The site on this cupin, a protein from Acidobacteriota, mixes grease with charge. Its strands display hydrophobic side chains with acidic and basic groups close by, so a binder has to cover the former without stranding the latter away from water. The candidate is a helical minibinder of 90 residues. All structures here are computed, and each effect comes from comparing predicted interfaces, with nothing measured.

Target sequence: MKHIKLIKDPIHDRNADDAKDKTVEQLYDGTFRRLVEVRLRNNAVLARHHADVPITVYCISGKGVFAAGSELDEFQELRPGTLLTLEAGIEHEVVADPEVHILVTKFKAN

Starting binder: DDEEDERKLAPDGATLRETVERAARVAAVEAVFELEDQGVRELSEGHKQQAYERALEIAAEKVAQKGFRDSRRARELIPESVKRALKALQ

Modelled complex:
Amino acid sequence: MKHIKLIKDPIHDRNADDAKDKTVEQLYDGTFRRLVEVRLRNNAVLARHHADVPITVYCISGKGVFAAGSELDEFQELRPGTLLTLEAGIEHEVVADPEVHILVTKFKAN
Amino acid sequence: DDEEDERKLAPDGATLRETVERAARVAAVEAVFELEDQGVRELSEGHKQQAYERALEIAAEKVAQKGFRDSRRARELIPESVKRALKALQ
Repeated sequence: MKHIKLIKDPIHDRNADDAKDKTVEQLYDGTFRRLVEVRLRNNAVLARHHADVPITVYCISGKGVFAAGSELDEFQELRPGTLLTLEAGIEHEVVADPEVHILVTKFKAN
Repeated sequence: DDEEDERKLAPDGATLRETVERAARVAAVEAVFELEDQGVRELSEGHKQQAYERALEIAAEKVAQKGFRDSRRARELIPESVKRALKALQ
């Protein structure tokens, strides 16, 4: 059995010329974590929601705002290299300005 | 008219209030970043006023891009939303 699961290969991973303003792609779903890739363009919004598990968010490229809390009153800029964490159950949204590409890791309970 | 503006949705389905709040947060981040990029590390009262005025400009354009350019109601909401967003960043 292989221990490494290659999810993205830099040689084969090209920027898709995707016409959609919002894409949400599950990259991996394992026993303890789930990886999701989100791409927002043209000032798109990933609307307010929450996860039942803690998450981290890493900004791969672009720019936007990650807002959190019941009134979305806590927020951080997203830019390449931004890394943040959020506890389970906290409402949040992402606004692109004008585009942002993030990796979300969801941490499952055992 | 204010009532019509309250019923109108942006292309992304957001209400006027949601649109203004989102624009204010983006504008606040951008205004503060511009000062930091100029080397400002601690905001004086003058810098806070500068950021406020800049954020008003940015928020107004963001709201306009979402279809509320001529909305009197949006213009009324923007100042308080920008003030709130800038305070939250401090």

The target's strands contribute V65, A67, F75, E77, E93 and V95, and its loops N43, V45, L72, D73, R79 and D97. The binder lays helix 2 across this surface, using R22, R25, V26, V29, E30 and F33. Its helix 3 brings in K62 and K66, and helix 4 sets A88 and L89 against target F75. Every edit is to the binder, and each step is compared with the parent sequence, the best design up to that point.

## Step 1: positions 22, 25 and 89

By the model's reckoning, R22->W + R25->V + L89->Q makes a far weaker binder than the parent sequence. The variant cannot be placed reliably on the target. Both arginines form salt bridges with target E93 in the parent, and L89 rests on target F75. Losing those charge pairs is a plausible cause, but the edits cannot be separated.

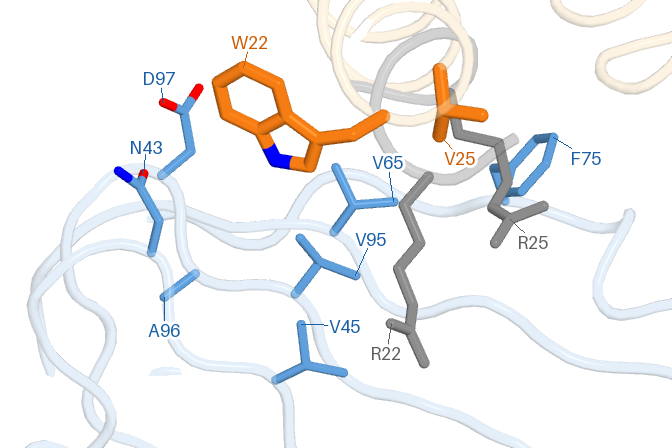
R25->V and R22->W near target V45, V65, F75 and V95, with old side chains gray, new ones orange and target residues blue. Throughout, dashed lines are the polar contacts of just the one model drawn; the text counts only contacts that most of the models share.

## Step 2: positions 22, 30 and 89

Grafting R22->K + E30->K + L89->D onto the parent sequence greatly loosens its predicted grip. Again no trustworthy pose emerges. Lysine keeps the charge at 22, but binder E30's salt bridge to target K63 is given up, and an acid replaces the leucine beside target F75. Any of these could contribute.

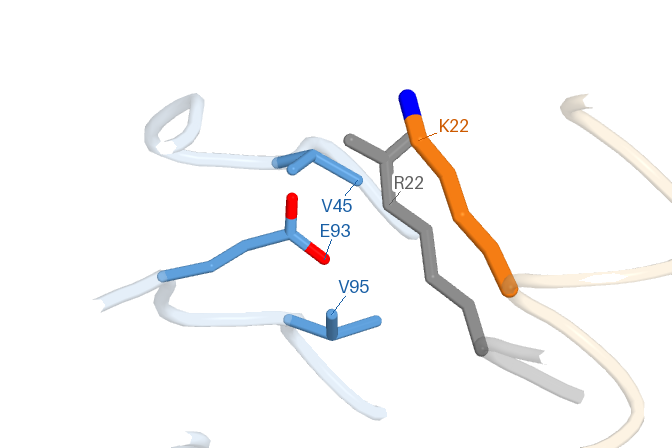
R22->K beside target V45, E93 and V95.

## Step 3: position 42

E42->R is probably a neutral change for predicted binding. This binder loop position makes no persistent contact with the target as either residue, which presumably explains why reversing its charge goes unnoticed. The parent sequence stays.

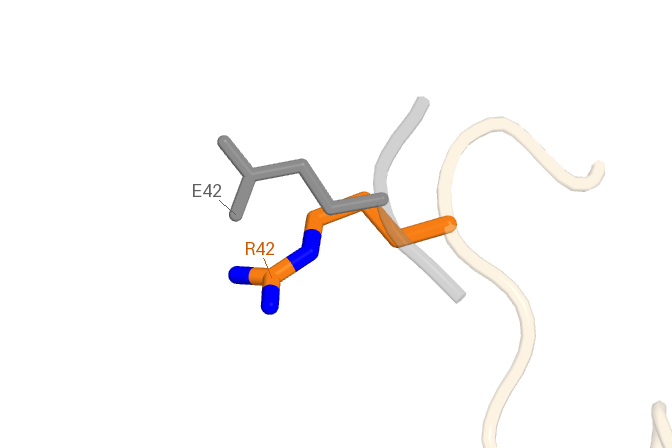
E42->R, with no target residue near enough to be drawn.

## Step 4: position 66

When K66->M is modeled, the complex is destabilized. The lysine, on helix 3, donates a hydrogen bond to the backbone of target N43. Methionine has similar reach but no donor, and it finds no lasting partner, so the polar tip seems to be what counts.

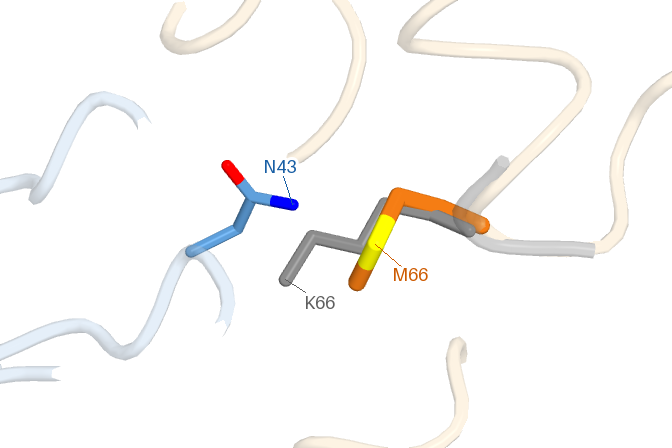
K66->M beside target N43.

## Step 5: position 25

The model rates R25->K a stronger binder than the parent sequence, and the edit is carried forward. Lysine keeps the arginine's hydrogen bond to the backbone of target L72 and its contact with F75, while giving up target A67 and the E93 salt bridge. Those contacts do not explain the gain.

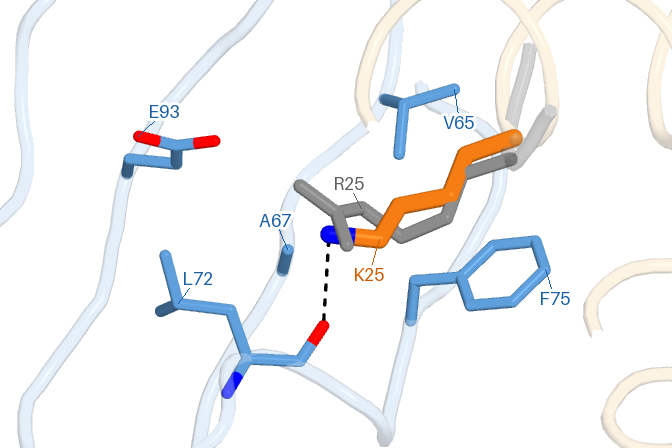
R25->K among target V65, A67, L72, F75 and E93.

## Step 6: position 30

Adding E30->M to the parent sequence loosens its predicted grip. The glutamate sits near target D97, acid against acid, whereas methionine only grazes target K63 and D97. Binder K25 also picks up target A67. Evidently, trading the like charge for a hydrophobic chain is not enough at this polar spot.

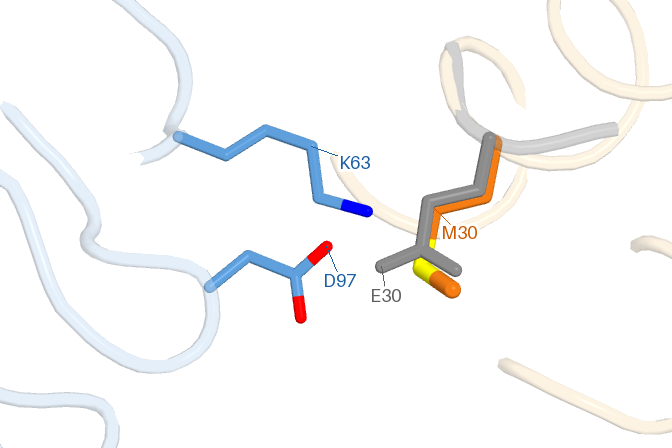
E30->M near target K63 and D97.

## Step 7: position 22

R22->L is probably a much worse binder, according to the model, which no longer settles on a pose. Arginine lies over target V45 and V95 and pairs its charge with E93. Leucine could suit the valines but offers the carboxylate nothing, suggesting that hydrophobic contact alone cannot serve here.

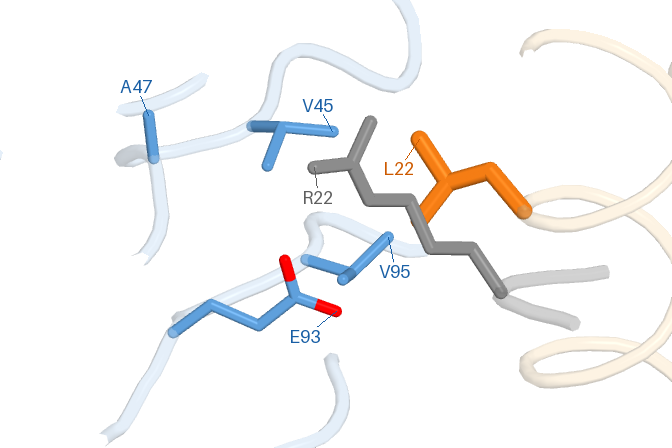
R22->L beside target V45, A47, E93 and V95.

## Step 8: position 65

With Q65->A modeled, the complex is essentially unaffected, and the parent sequence is kept. Binder Q65 hydrogen-bonds to target N43, and alanine loses that contact. The bond appears dispensable, perhaps because binder K62 and K66 engage the same asparagine.

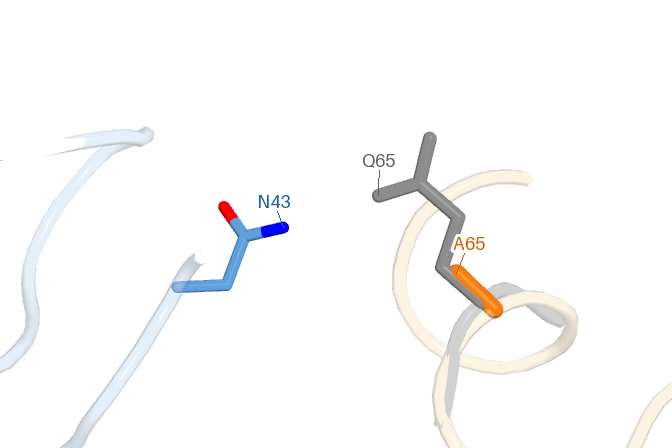
Q65->A beside target N43.

## Step 9: positions 22, 62 and 88

By the model's estimate, R22->Q + K62->R + A88->G binds more weakly than the parent sequence. Glutamine still covers target V45 and V95, but its link to E93 is a hydrogen bond instead of a salt bridge. R62 gives up the target D97 salt bridge and bonds to N43 and the backbones of N43 and A96. G88 just brushes target F75, and binder K25 gains target A67 and E93. The lost charge pairs may be the cost, though no edit is isolated.

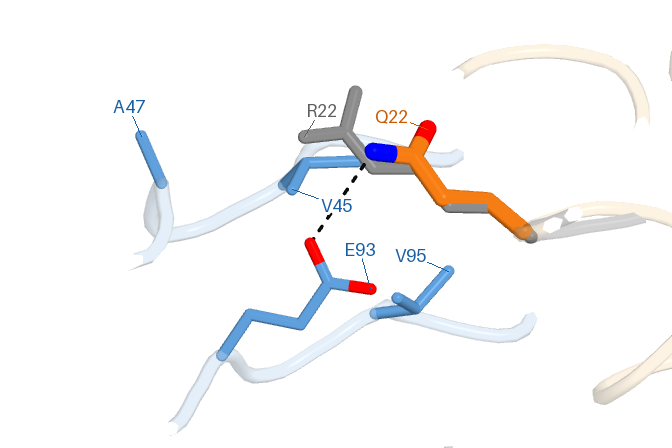
R22->Q beside target V45, A47, E93 and V95.

## Step 10: position 25

Putting K25->L into the parent sequence sharply weakens its predicted hold, leaving the pose uncertain. Leucine could lie against target F75 as lysine does, but cannot hydrogen-bond to the backbone of target L72. The position seems to want a polar tip on its hydrocarbon stem.

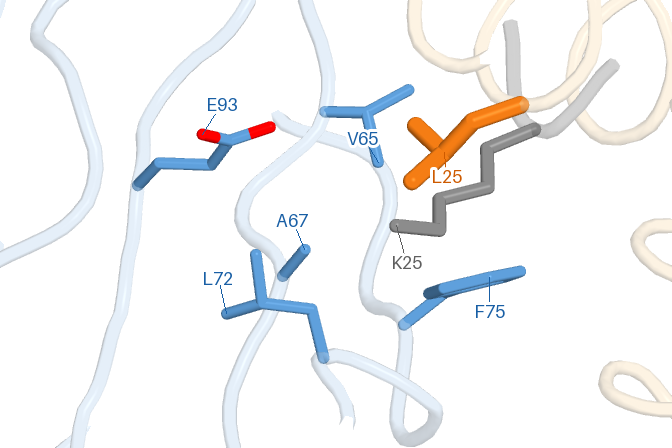
K25->L among target V65, A67, L72, F75 and E93.

## Step 11: positions 30, 66 and 89

E30->D + K66->R + L89->V is likely, on prediction, to bind far worse. D30 pairs with target K63 but is near both E77 and D97. R66 touches target N43 without lysine's backbone hydrogen bond, and binder K62 loses its own bond to N43. V89 still meets target F75. Charge repulsion and a looser hold on N43 are both candidates for the drop.

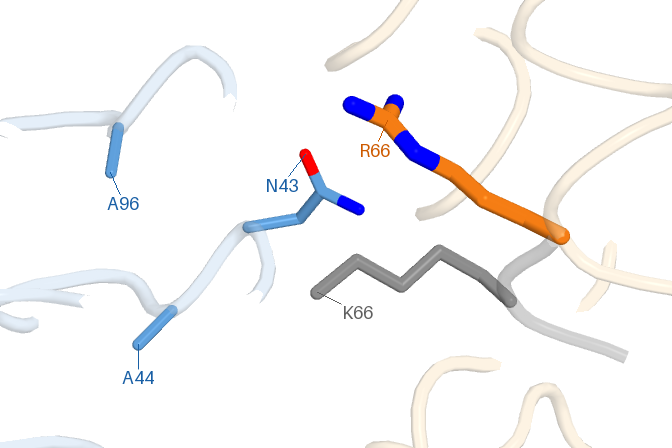
K66->R beside target N43, A44 and A96.

## Step 12: position 22

Modeling R22->H severely destabilizes the complex, and no dependable pose is found. Histidine is shorter than arginine and mostly neutral, so it probably cannot both cover target V45 and V95 and satisfy E93.

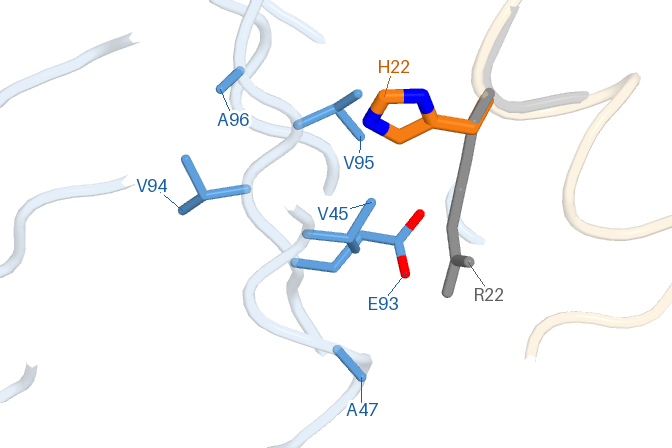
R22->H, laid onto the earlier design's pose, near target V45, E93 and V95.

## Step 13: position 62

The model judges K62->I a far weaker binder than the parent sequence. Lysine links two target loop residues, hydrogen-bonding to N43 and forming a salt bridge with D97. Isoleucine holds neither, and the size of the loss suggests that this is a major anchor for helix 3.

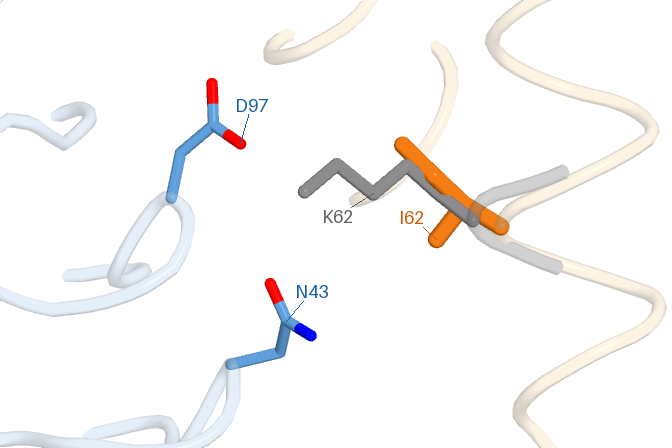
K62->I near target N43 and D97.

## Step 14: positions 25, 33 and 43

Grafting on K25->R + F33->R + L43->M improves the predicted grip, and all three edits enter the parent sequence. The restored R25 lies against target L72 and F75 and pairs with E93, in place of lysine's backbone hydrogen bond. At 33, phenylalanine's contact with target R79 gives way to a salt bridge with E77, despite R79's positive charge nearby. Binder residue 43 stays off the interface. The new charge pairs are a reasonable explanation, but no edit can claim the gain alone.

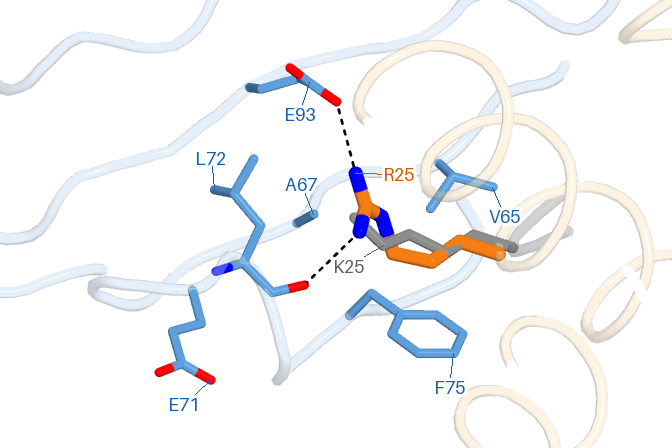
K25->R among target V65, A67, L72, F75 and E93.

## Step 15: positions 30, 33 and 65

E30->M + R33->E + Q65->V probably gives a much worse binder, going by the prediction. E33 forms salt bridges with target K63 and R79 but now confronts E77. M30 only skims target D97, and binder V65 loses glutamine's faint contact with target N43. E30->M was already unfavorable alone, so the charge reversal cannot take all the blame.

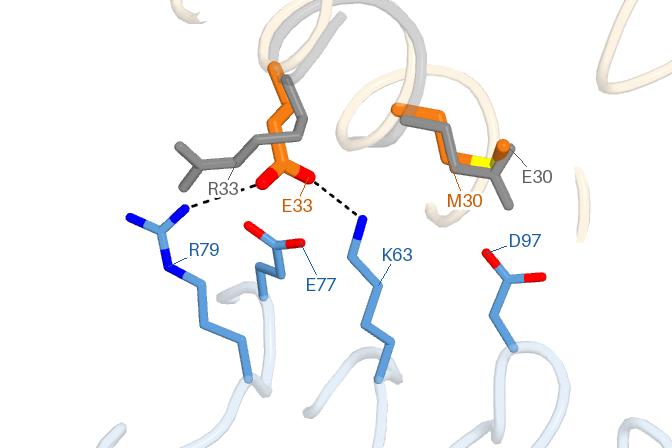
R33->E and E30->M near target K63, E77, R79 and D97.

## Step 16: position 33

When R33->H is modeled, the complex becomes less stable. Histidine leans on target R79 and hydrogen-bonds to it, removing the like-charge encounter, but the salt bridge to target E77 is gone. Pairing with that acid is apparently worth more than accommodating R79.

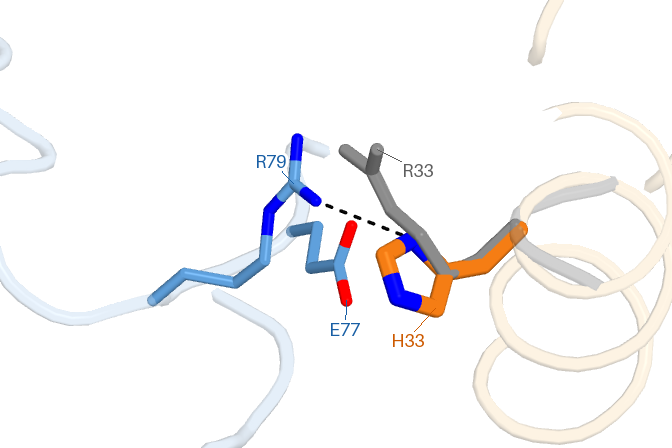
R33->H beside target E77 and R79.

## Step 17: positions 25, 88 and 89

By the model's account, R25->L + A88->K + L89->I is a weaker binder than the parent sequence. L25 contacts target V65 and F75 but cannot pair with E93. K88 and I89 keep target F75 covered, and K88 also reaches D73. Binder K66 settles against target N43, while R22 loses its packing against E93. The result agrees with step 10, though here the leucine's share is unknown.

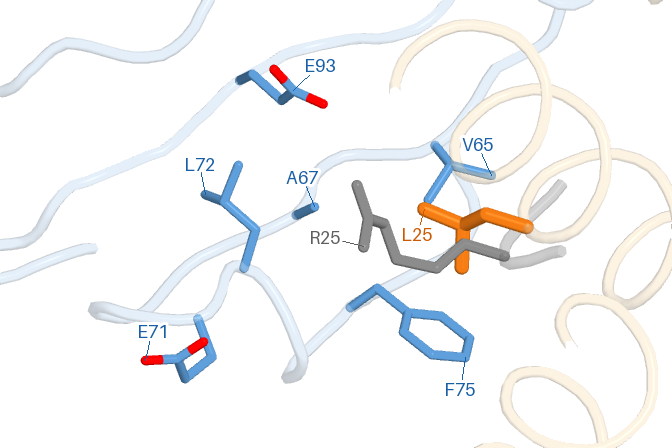
R25->L among target V65, A67, L72, F75 and E93.

## Step 18: position 30

Introducing E30->R tightens the predicted grip, and the variant becomes the parent sequence. Glutamate presses against target D97, a like charge, whereas arginine forms a salt bridge with it. Since methionine was unfavorable here, the benefit probably comes from the new attraction, beyond simply removing a repulsion.

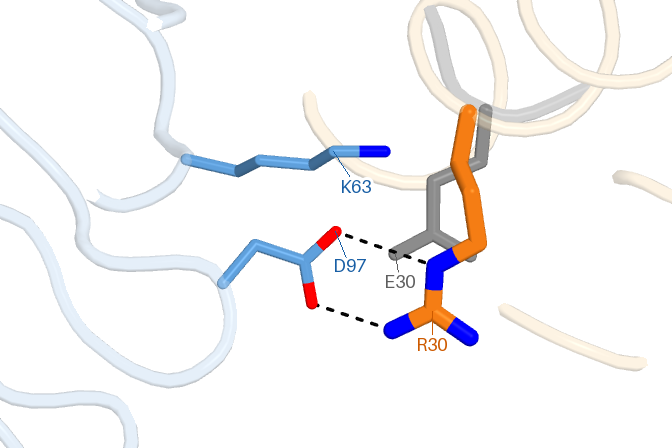
E30->R near target K63 and D97.

## Step 19: position 33

R33->N is probably a worse binder in the model's view, and is not kept. Asparagine reduces the salt bridge with target E77 to a hydrogen bond and no longer lies against R79. Binder R25 gains target A67 and the L72 backbone, and A85 meets F75, but binder Q65 and K66 lose their bonds to target N43. As with histidine, a neutral side chain seems a poor substitute for the charge.

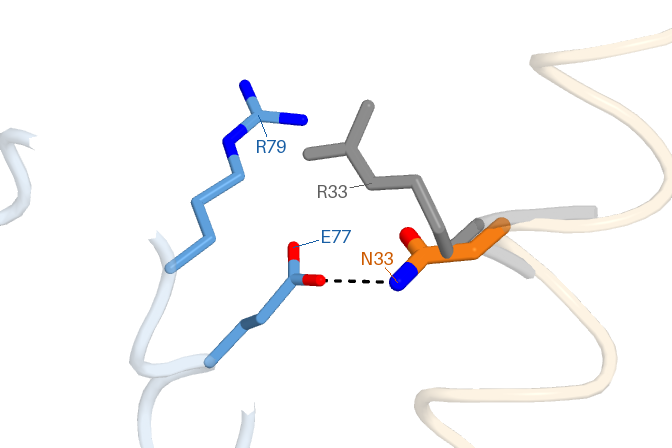
R33->N beside target E77 and R79.

## What this target wants

The best design is that of step 18, predicted to bind far better than the start and with a confidently modeled interface. It carries E30->R + F33->R + L43->M, with position 25 back at arginine.

Final binder: DDEEDERKLAPDGATLRETVERAARVAAVRAVRELEDQGVREMSEGHKQQAYERALEIAAEKVAQKGFRDSRRARELIPESVKRALKALQ

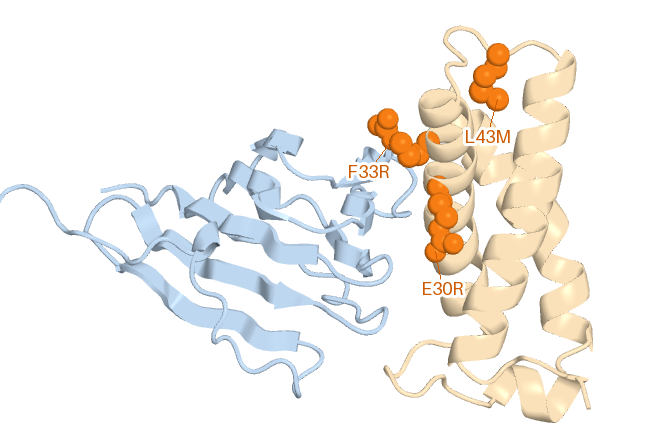
The whole final complex, with the target pale blue, the binder pale orange and side chains that differ from the start as orange spheres.

The predictions favor a hydrophobic center ringed by long, positively charged side chains. Binder V26 and V29, never varied, cover target V65 and V95 between them, while A88 and L89 meet target F75. Around them, the binder wants arginine at 22 to cross target V45 and V95 and pair with E93, arginine or lysine at 25 beside target L72 and F75, and arginines at 30 and 33 for target D97 and E77. On helix 3, the preference is lysine at 62 for target N43 and D97, and lysine at 66 for the N43 backbone.

Binder positions 42 and 65 tolerate the edits tried, and M43 has no demonstrated role. The predictions argue against hydrophobic replacements at 22, 25, 30, 62 and 66, against histidine at 22, against histidine or asparagine at 33, and against leaving an acid facing target D97.